The target was the DcrB-related protein of Thermoleophilia bacterium.

Target sequence: MQKLRANDYEVNFLEGWRDASQVVLIGPERPVFTPNVQIHREPLPELELDAFFREQRSELAGLDGFRLLEHGDKLLGGQKALYHAYSWELPNQPGIRLRQLQYATSHAGTLFTITCSALEQDWEQVEAGFEMTLAGFAWV

Starting minibinder: MRKKLSKEEIEKIISILEEIAKQVKTKRLFILYVHDMLFLYGRADPPSAEEILRRAAEIIERYFR

Predicted starting complex, target first:
Amino acid sequence: MQKLRANDYEVNFLEGWRDASQVVLIGPERPVFTPNVQIHREPLPELELDAFFREQRSELAGLDGFRLLEHGDKLLGGQKALYHAYSWELPNQPGIRLRQLQYATSHAGTLFTITCSALEQDWEQVEAGFEMTLAGFAWV
Amino acid sequence: MRKKLSKEEIEKIISILEEIAKQVKTKRLFILYVHDMLFLYGRADPPSAEEILRRAAEIIERYFR
């Protein structure tokens, strides 16, 4: 019997079941858009991680006003992760742009994605918090 | 603070999600934005979030089956 261990609890879970838990870190609330970090766990895609992430970036390019700001790879928790940063315009909300920084890596047979999101106009104010969150990321 | 969204704010969020559904191709990516919409106009309280999620599931059935 395996256990799912969280920060403040653990439970048994059955063989063949999948951990689909996710983490949402919520920044200080703001009137237009509250910055947040989403950590998602998914089954590994059939594509190699690099090809998977390129396909996702191609899909993101369909968003209104999409601008790719940066992409590459770097260490996350001491392990290689792919990342890209981009901005795009929220539909039907003139002048409201979101900026997102997304990481992807595979770990222990699971695809992990981490997406930091904020208004583009707020990015300078919240960026340090995102950097600290990512810098402190560690596999346990 | 969590906020009870007005009917107008909820309809705007749903309108945004309808447009995003036309722009992205996968359910995976769409769901990321469904979650992001809970943080538009502040932070949706549980009843508002439930309404948004319920309506988003209907959008998923139309665009991503």

None of these binders was made or assayed, and every structure and binding effect here is a prediction.

## Mutant 1

Given M1H/Q23Y/D36Y, the model would expect binding far weaker than the starting design's. In the binder, the M1 backbone had hydrogen-bonded to target E29, Q23 in helix 1 to target D64, and D36 in helix 2 to target Q38 and Q100. The mutant could not be placed reliably on the target. A bulky tyrosine may have crowded either polar site, but no single replacement could be blamed.

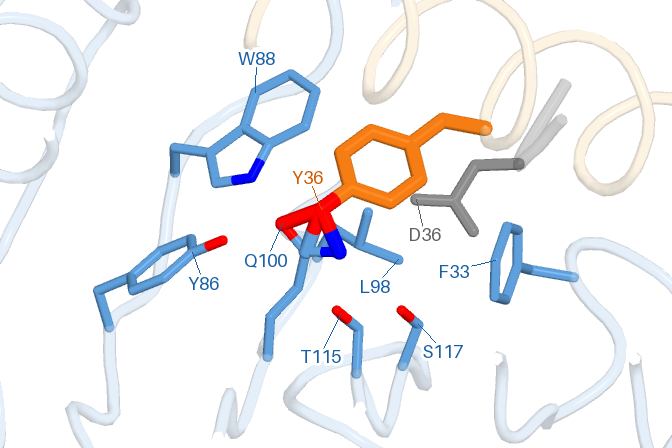
D36Y among target residues including F33, W88 and Q100, with the old side chain gray, the new one orange and the target's residues blue. Here and below, any dashes link polar atoms that lie close in one sampled model; only those that persist from model to model count as bonds in the text.

## Mutant 2

Our calculations indicated that L32W was roughly neutral toward complex formation. In binder helix 2, L32 had rested against target T115, whereas tryptophan reached target H40, Q56, Q102 and T113. Nearby, binder Y33 stopped packing against target Q100, and binder D36 against target F33. The larger ring apparently fitted but only traded contacts, so leucine stayed.

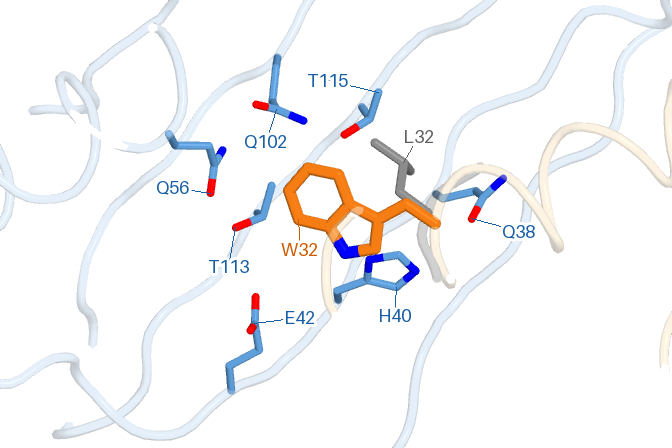
L32W with target H40, Q56, Q102, T113 and T115.

## Mutant 3

With Q23R, the predicted binding call was an improvement on the starting design. Binder Q23 had lain against target L63 and hydrogen-bonded to target D64. Arginine lay along the target's G62, L63 and D64 and formed a salt bridge with D64, while binder D36 gained a hydrogen bond to target N36. Pairing a long, positive side chain with this acidic loop residue probably explained the gain. The mutant became the running best.

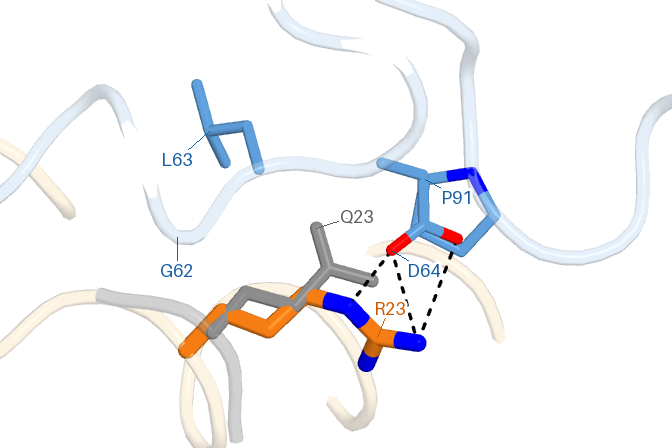
Q23R beside target G62, L63 and D64.

## Mutant 4

The change F39Y left the binder's predicted hold on the target neither tighter nor looser. In binder helix 2, either ring sat against target V24, I26, F33, T34 and N36, with a backbone hydrogen bond to T34. This largely hydrophobic patch seemed to accept the added hydroxyl without offering it a partner. Phenylalanine was kept.

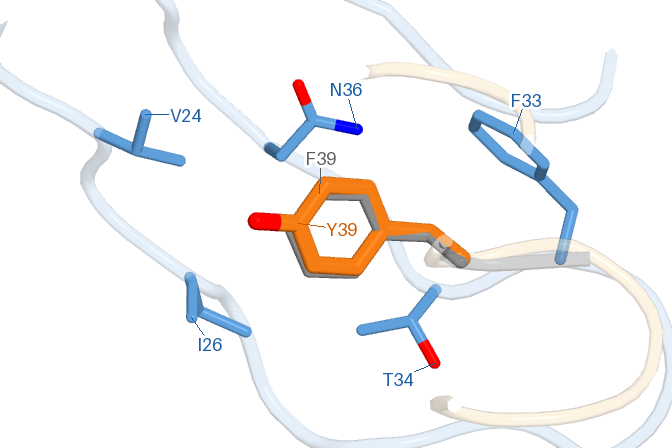
F39Y with target V24, I26, F33, T34 and N36.

## Mutant 5

Given M1V/M37I/R43Q, the model would expect greatly diminished binding relative to the running best. Binder residue 1 lost its backbone hydrogen bond to target E29, and residue 37 its faint contact with target L90. In the binder loop after helix 2, R43 had lain against target I26 and E29, which the shorter glutamine only grazed. Neighboring binder G42 also lost its hydrogen bond to target T34. That loop may have loosened, though the replacements' effects could not be separated, and none was kept.

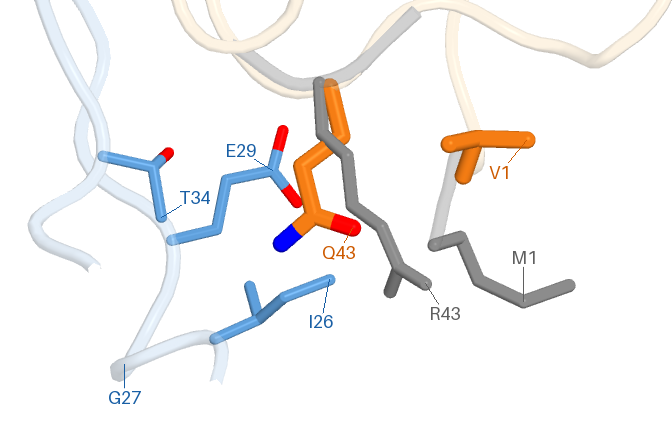
R43Q and M1V near target I26, G27, E29 and T34.

## Mutant 6

Our calculations indicated that H35N favored complex formation with the target. In binder helix 2, H35 had touched and hydrogen-bonded to Q38 on a target strand. Asparagine preserved both interactions and added a hydrogen bond to target Q22. A compact amide, able to donate and accept hydrogen bonds, plausibly suited these glutamines better than a ring did. This mutant became the running best, carrying Q23R/H35N.

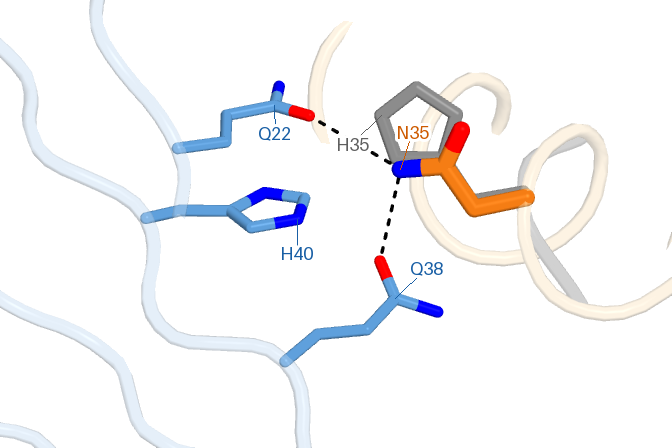
H35N with target Q22, Q38 and H40.

## Mutant 7

For K12R/E19H/R43K, the computed binding call was weaker than the running best. In binder helix 1, residue 12 only brushed target Q93 in either form, while H19 kept the glutamate's contact with target P91 and added a hydrogen bond to target D64. Binder K43 lost the arginine's salt bridge to target E29 and its close fit against target I26. Helix 1 contacts also shifted, with binder I16 leaving target Q93 and binder I20 exchanging target P91 for L63. Either disturbance could have outweighed the new hydrogen bond, and the set was dropped.

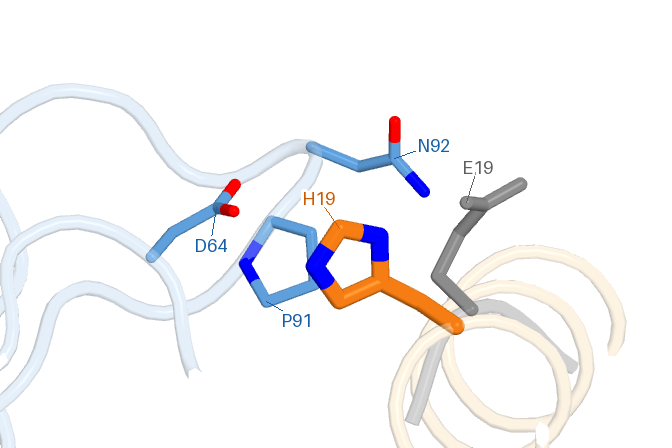
E19H near target D64, P91 and N92.

## Mutant 8

The change D36G made the binder's predicted hold much looser. Binder D36 had sat against target F33 and hydrogen-bonded to N36, Q38 and Q100 on the target's strands. Glycine retained only marginal contact with F33 and Q38. Removing the side chain probably left a gap beside unpartnered polar groups, and glycine's flexibility may also have destabilized helix 2. Aspartate stayed.

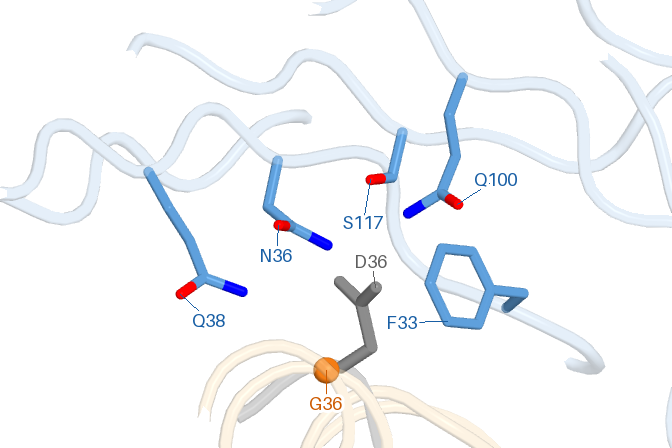
D36G with target F33, N36, Q38, Q100 and S117.

## Mutant 9

Given Y33L, the model would expect essentially unaltered binding. In binder helix 2, leucine kept the tyrosine's contacts with target L63 and W88 but gave up hydrogen bonds to target Y86 and Q100. Binder M37 settled against target W88 and L90, and binder L40 against target F33, while binder L32 lost contact with target Q38 and T115. New hydrophobic packing seemed to offset the losses, and the running best was unchanged.

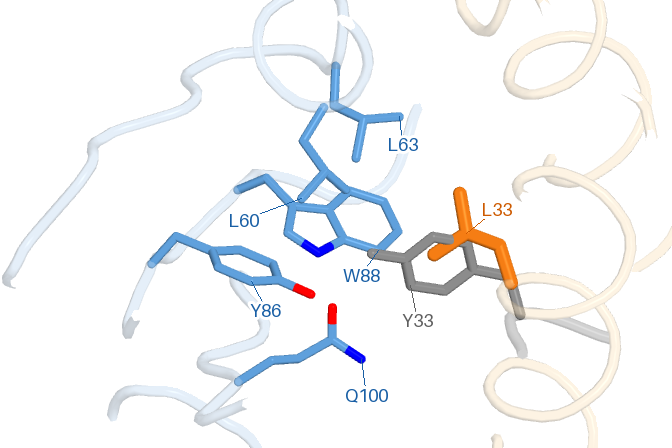
Y33L among target L60, L63, Y86, W88 and Q100.

## Mutant 10

Our calculations indicated that L32Q disfavored complex formation. In the running best, binder L32 nestled against target Q38, H40 and T115, with a backbone hydrogen bond to Q38. Glutamine exchanged these for a hydrogen bond to target Q102, and adjacent binder Y33 lost its bond to target Y86. Since tryptophan had been tolerated, nonpolar bulk seemed more useful here than a polar tip, at least in this background. Leucine was retained.

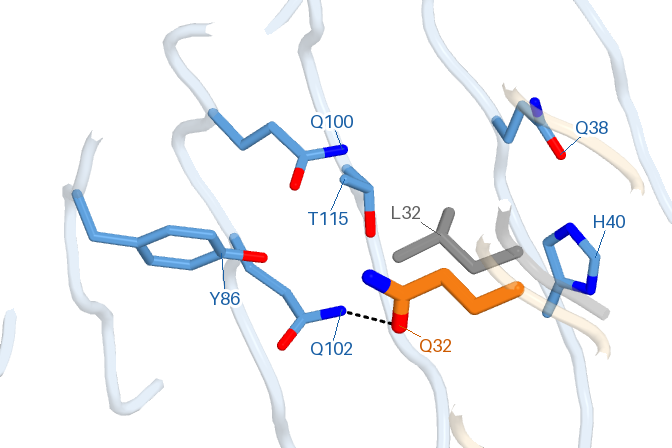
L32Q with target Q38, H40, Q102 and T115.

## Mutant 11

With L40F, the predicted binding call was about level with the running best. In the binder loop after helix 2, L40 had touched target L90. Phenylalanine also reached target V32, Q93 and I96, but binder Y41 lost its hydrogen bond to Q93. The mostly hydrophobic site evidently had room for a ring, with gain and loss perhaps canceling. The replacement was not adopted.

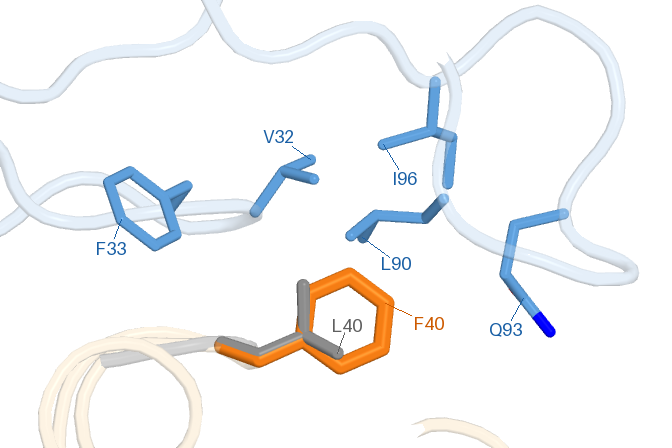
L40F among target V32, F33, L90, Q93 and I96.

## Mutant 12

The change D36T had no appreciable effect on the binder's modelled hold. Threonine kept the aspartate's contact with target F33 and its hydrogen bond to target Q38, though not those to target N36 and Q100. Binder M37 and L40 gained hydrophobic contacts as binder I20, R23 and L32 shed some packing. Set beside the glycine result, this suggested that a small polar side chain sufficed and that negative charge was dispensable. The running best kept D36.

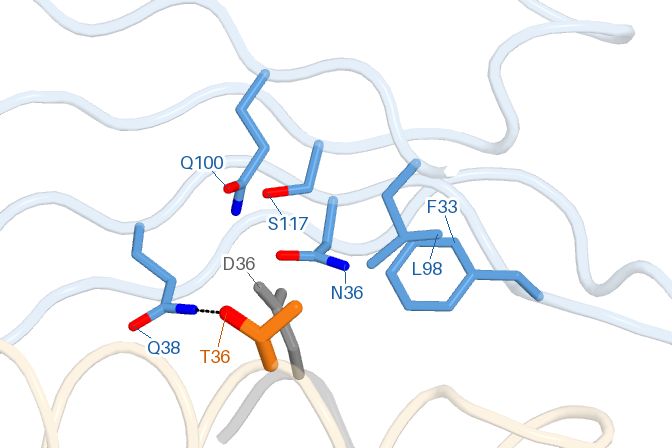
D36T with target F33, N36, Q38 and Q100.

## Mutant 13

Given L29F, the model would expect sharply diminished binding. Near the start of binder helix 2, L29 had fitted against E59 and L60 on a target helix. Phenylalanine touched both and added target Q56, while binder T26 stopped packing against E59. These modest changes did not explain so large a loss, although the rigid ring may have been too bulky for the space. Leucine remained.

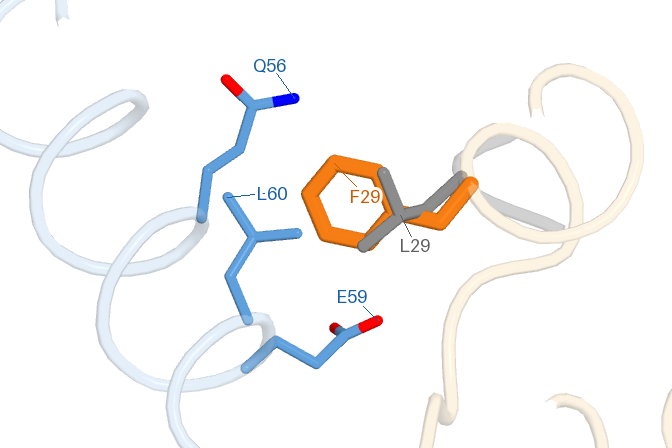
L29F against target Q56, E59 and L60.

## Mutant 14

Our calculations indicated that M1G/R2P/Y33L favored complex formation. At the binder's N-terminus, G1 made a backbone hydrogen bond to target E29, which M1 had only skimmed in the running best. Residue 2 stayed marginal to the interface. Binder L33 again lost the tyrosine's hydrogen bonds and kept its contacts with target L63 and W88, while binder M37 and L40 gained hydrophobic packing.

Y33L alone had been neutral in the same background, so the gain presumably needed one or both terminal replacements, perhaps together with L33. Flexible glycine beside rigid proline may have positioned the terminus better. All three were carried into the running best.

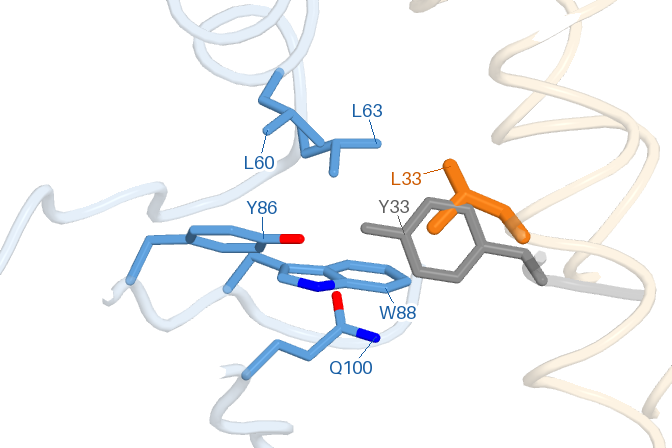
Y33L with target L60, L63, Y86, W88 and Q100.

## Mutant 15

For L32Q/R43E/A57G, the computed binding call was about unchanged from the running best. Binder Q32 swapped leucine's contact with target H40 for a hydrogen bond to target Q102. Binder E43 stayed against target I26 but lost the salt bridge to target E29, and residue 57 in helix 3 made no lasting contact in either form.

Binder L40 gained contact with target V32, and binder Y41 a hydrogen bond to target Q93, but other contacts disappeared, leaving the neutral result only partly explained. Leucine at binder position 32 had fewer contacts to lose in this background, which may have softened the cost of L32Q. Nothing was carried forward.

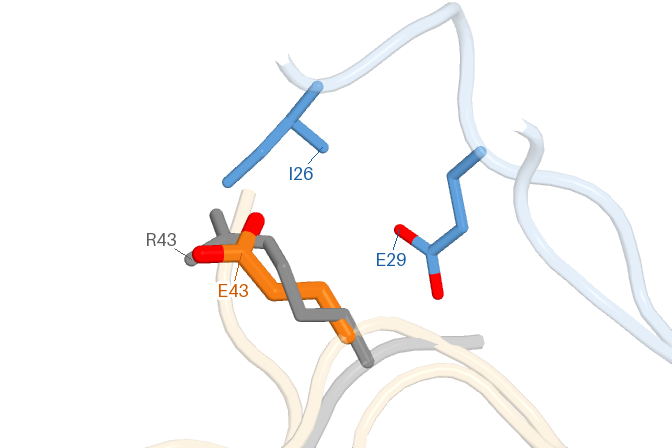
R43E beside target I26 and E29.

## Mutant 16

The change L40F/R43E/R62K loosened the binder's predicted hold. Binder F40 kept target L90 and traded target F33 for V32 and I96. Binder E43 again forfeited the salt bridge to target E29, while residue 62 in helix 3 stayed clear of the target. Binder D36 also lost its hydrogen bond to target Q38, and binder M37 its contact with target W88. L40F and R43E had each appeared in a neutral mutant, so the cost may have come from altering the same loop twice, though R62K was never isolated. The set was discarded.

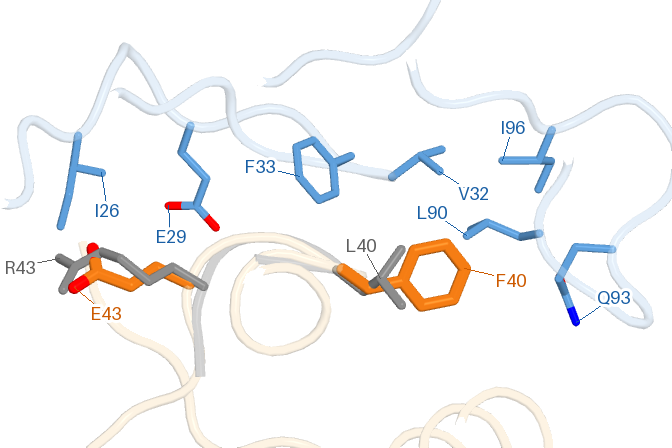
L40F and R43E with target I26, E29, V32, F33, L90 and I96.

## The overall best design

Mutant 14, carrying M1G/R2P/Q23R/Y33L/H35N, was the overall best. It was predicted to bind far better than the starting design, with a confidently modelled interface.

Final sequence: GPKKLSKEEIEKIISILEEIAKRVKTKRLFILLVNDMLFLYGRADPPSAEEILRRAAEIIERYFR

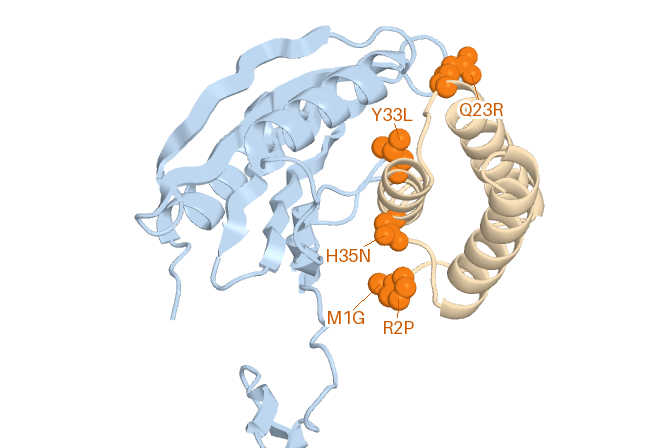
The whole final complex, with the target pale blue, the binder pale orange and side chains differing from the start as orange spheres.

## What the predictions favored

The clearest predicted gains came from matching polar partners: arginine at binder position 23 for target D64, and asparagine at 35 near target Q22 and Q38, although the latter's hydrogen bonds were not seen in the final model. Binder position 36 called for a small polar side chain, aspartate or threonine, facing target Q38. An N-terminal glycine and proline near target E29 were favored alongside L33.

Hydrophobic binder residues carried much of the remaining interface. The predictions supported leucine at 29 against the target helix, leucine or tryptophan at 32, and leucine or tyrosine at 33 against target L63 and W88. They accepted phenylalanine or tyrosine at 39 over target V24, I26 and F33, and leucine or phenylalanine at 40 by target L90. Binder I16 and I20 near target P91, and the hydrogen bonds from binder K25 and T26 to target E59, persisted but were never varied.

The predictions argued most strongly against phenylalanine at binder position 29 and glycine at 36, and against glutamine at 32 in one background. Tyrosines at 23 and 36 remained suspect but were not tried singly. Arginine at 43, facing target E29, was the safer choice, since no mutant replacing it improved, though all carried other replacements too. Larger rings that merely touched more of the target brought no predicted gain.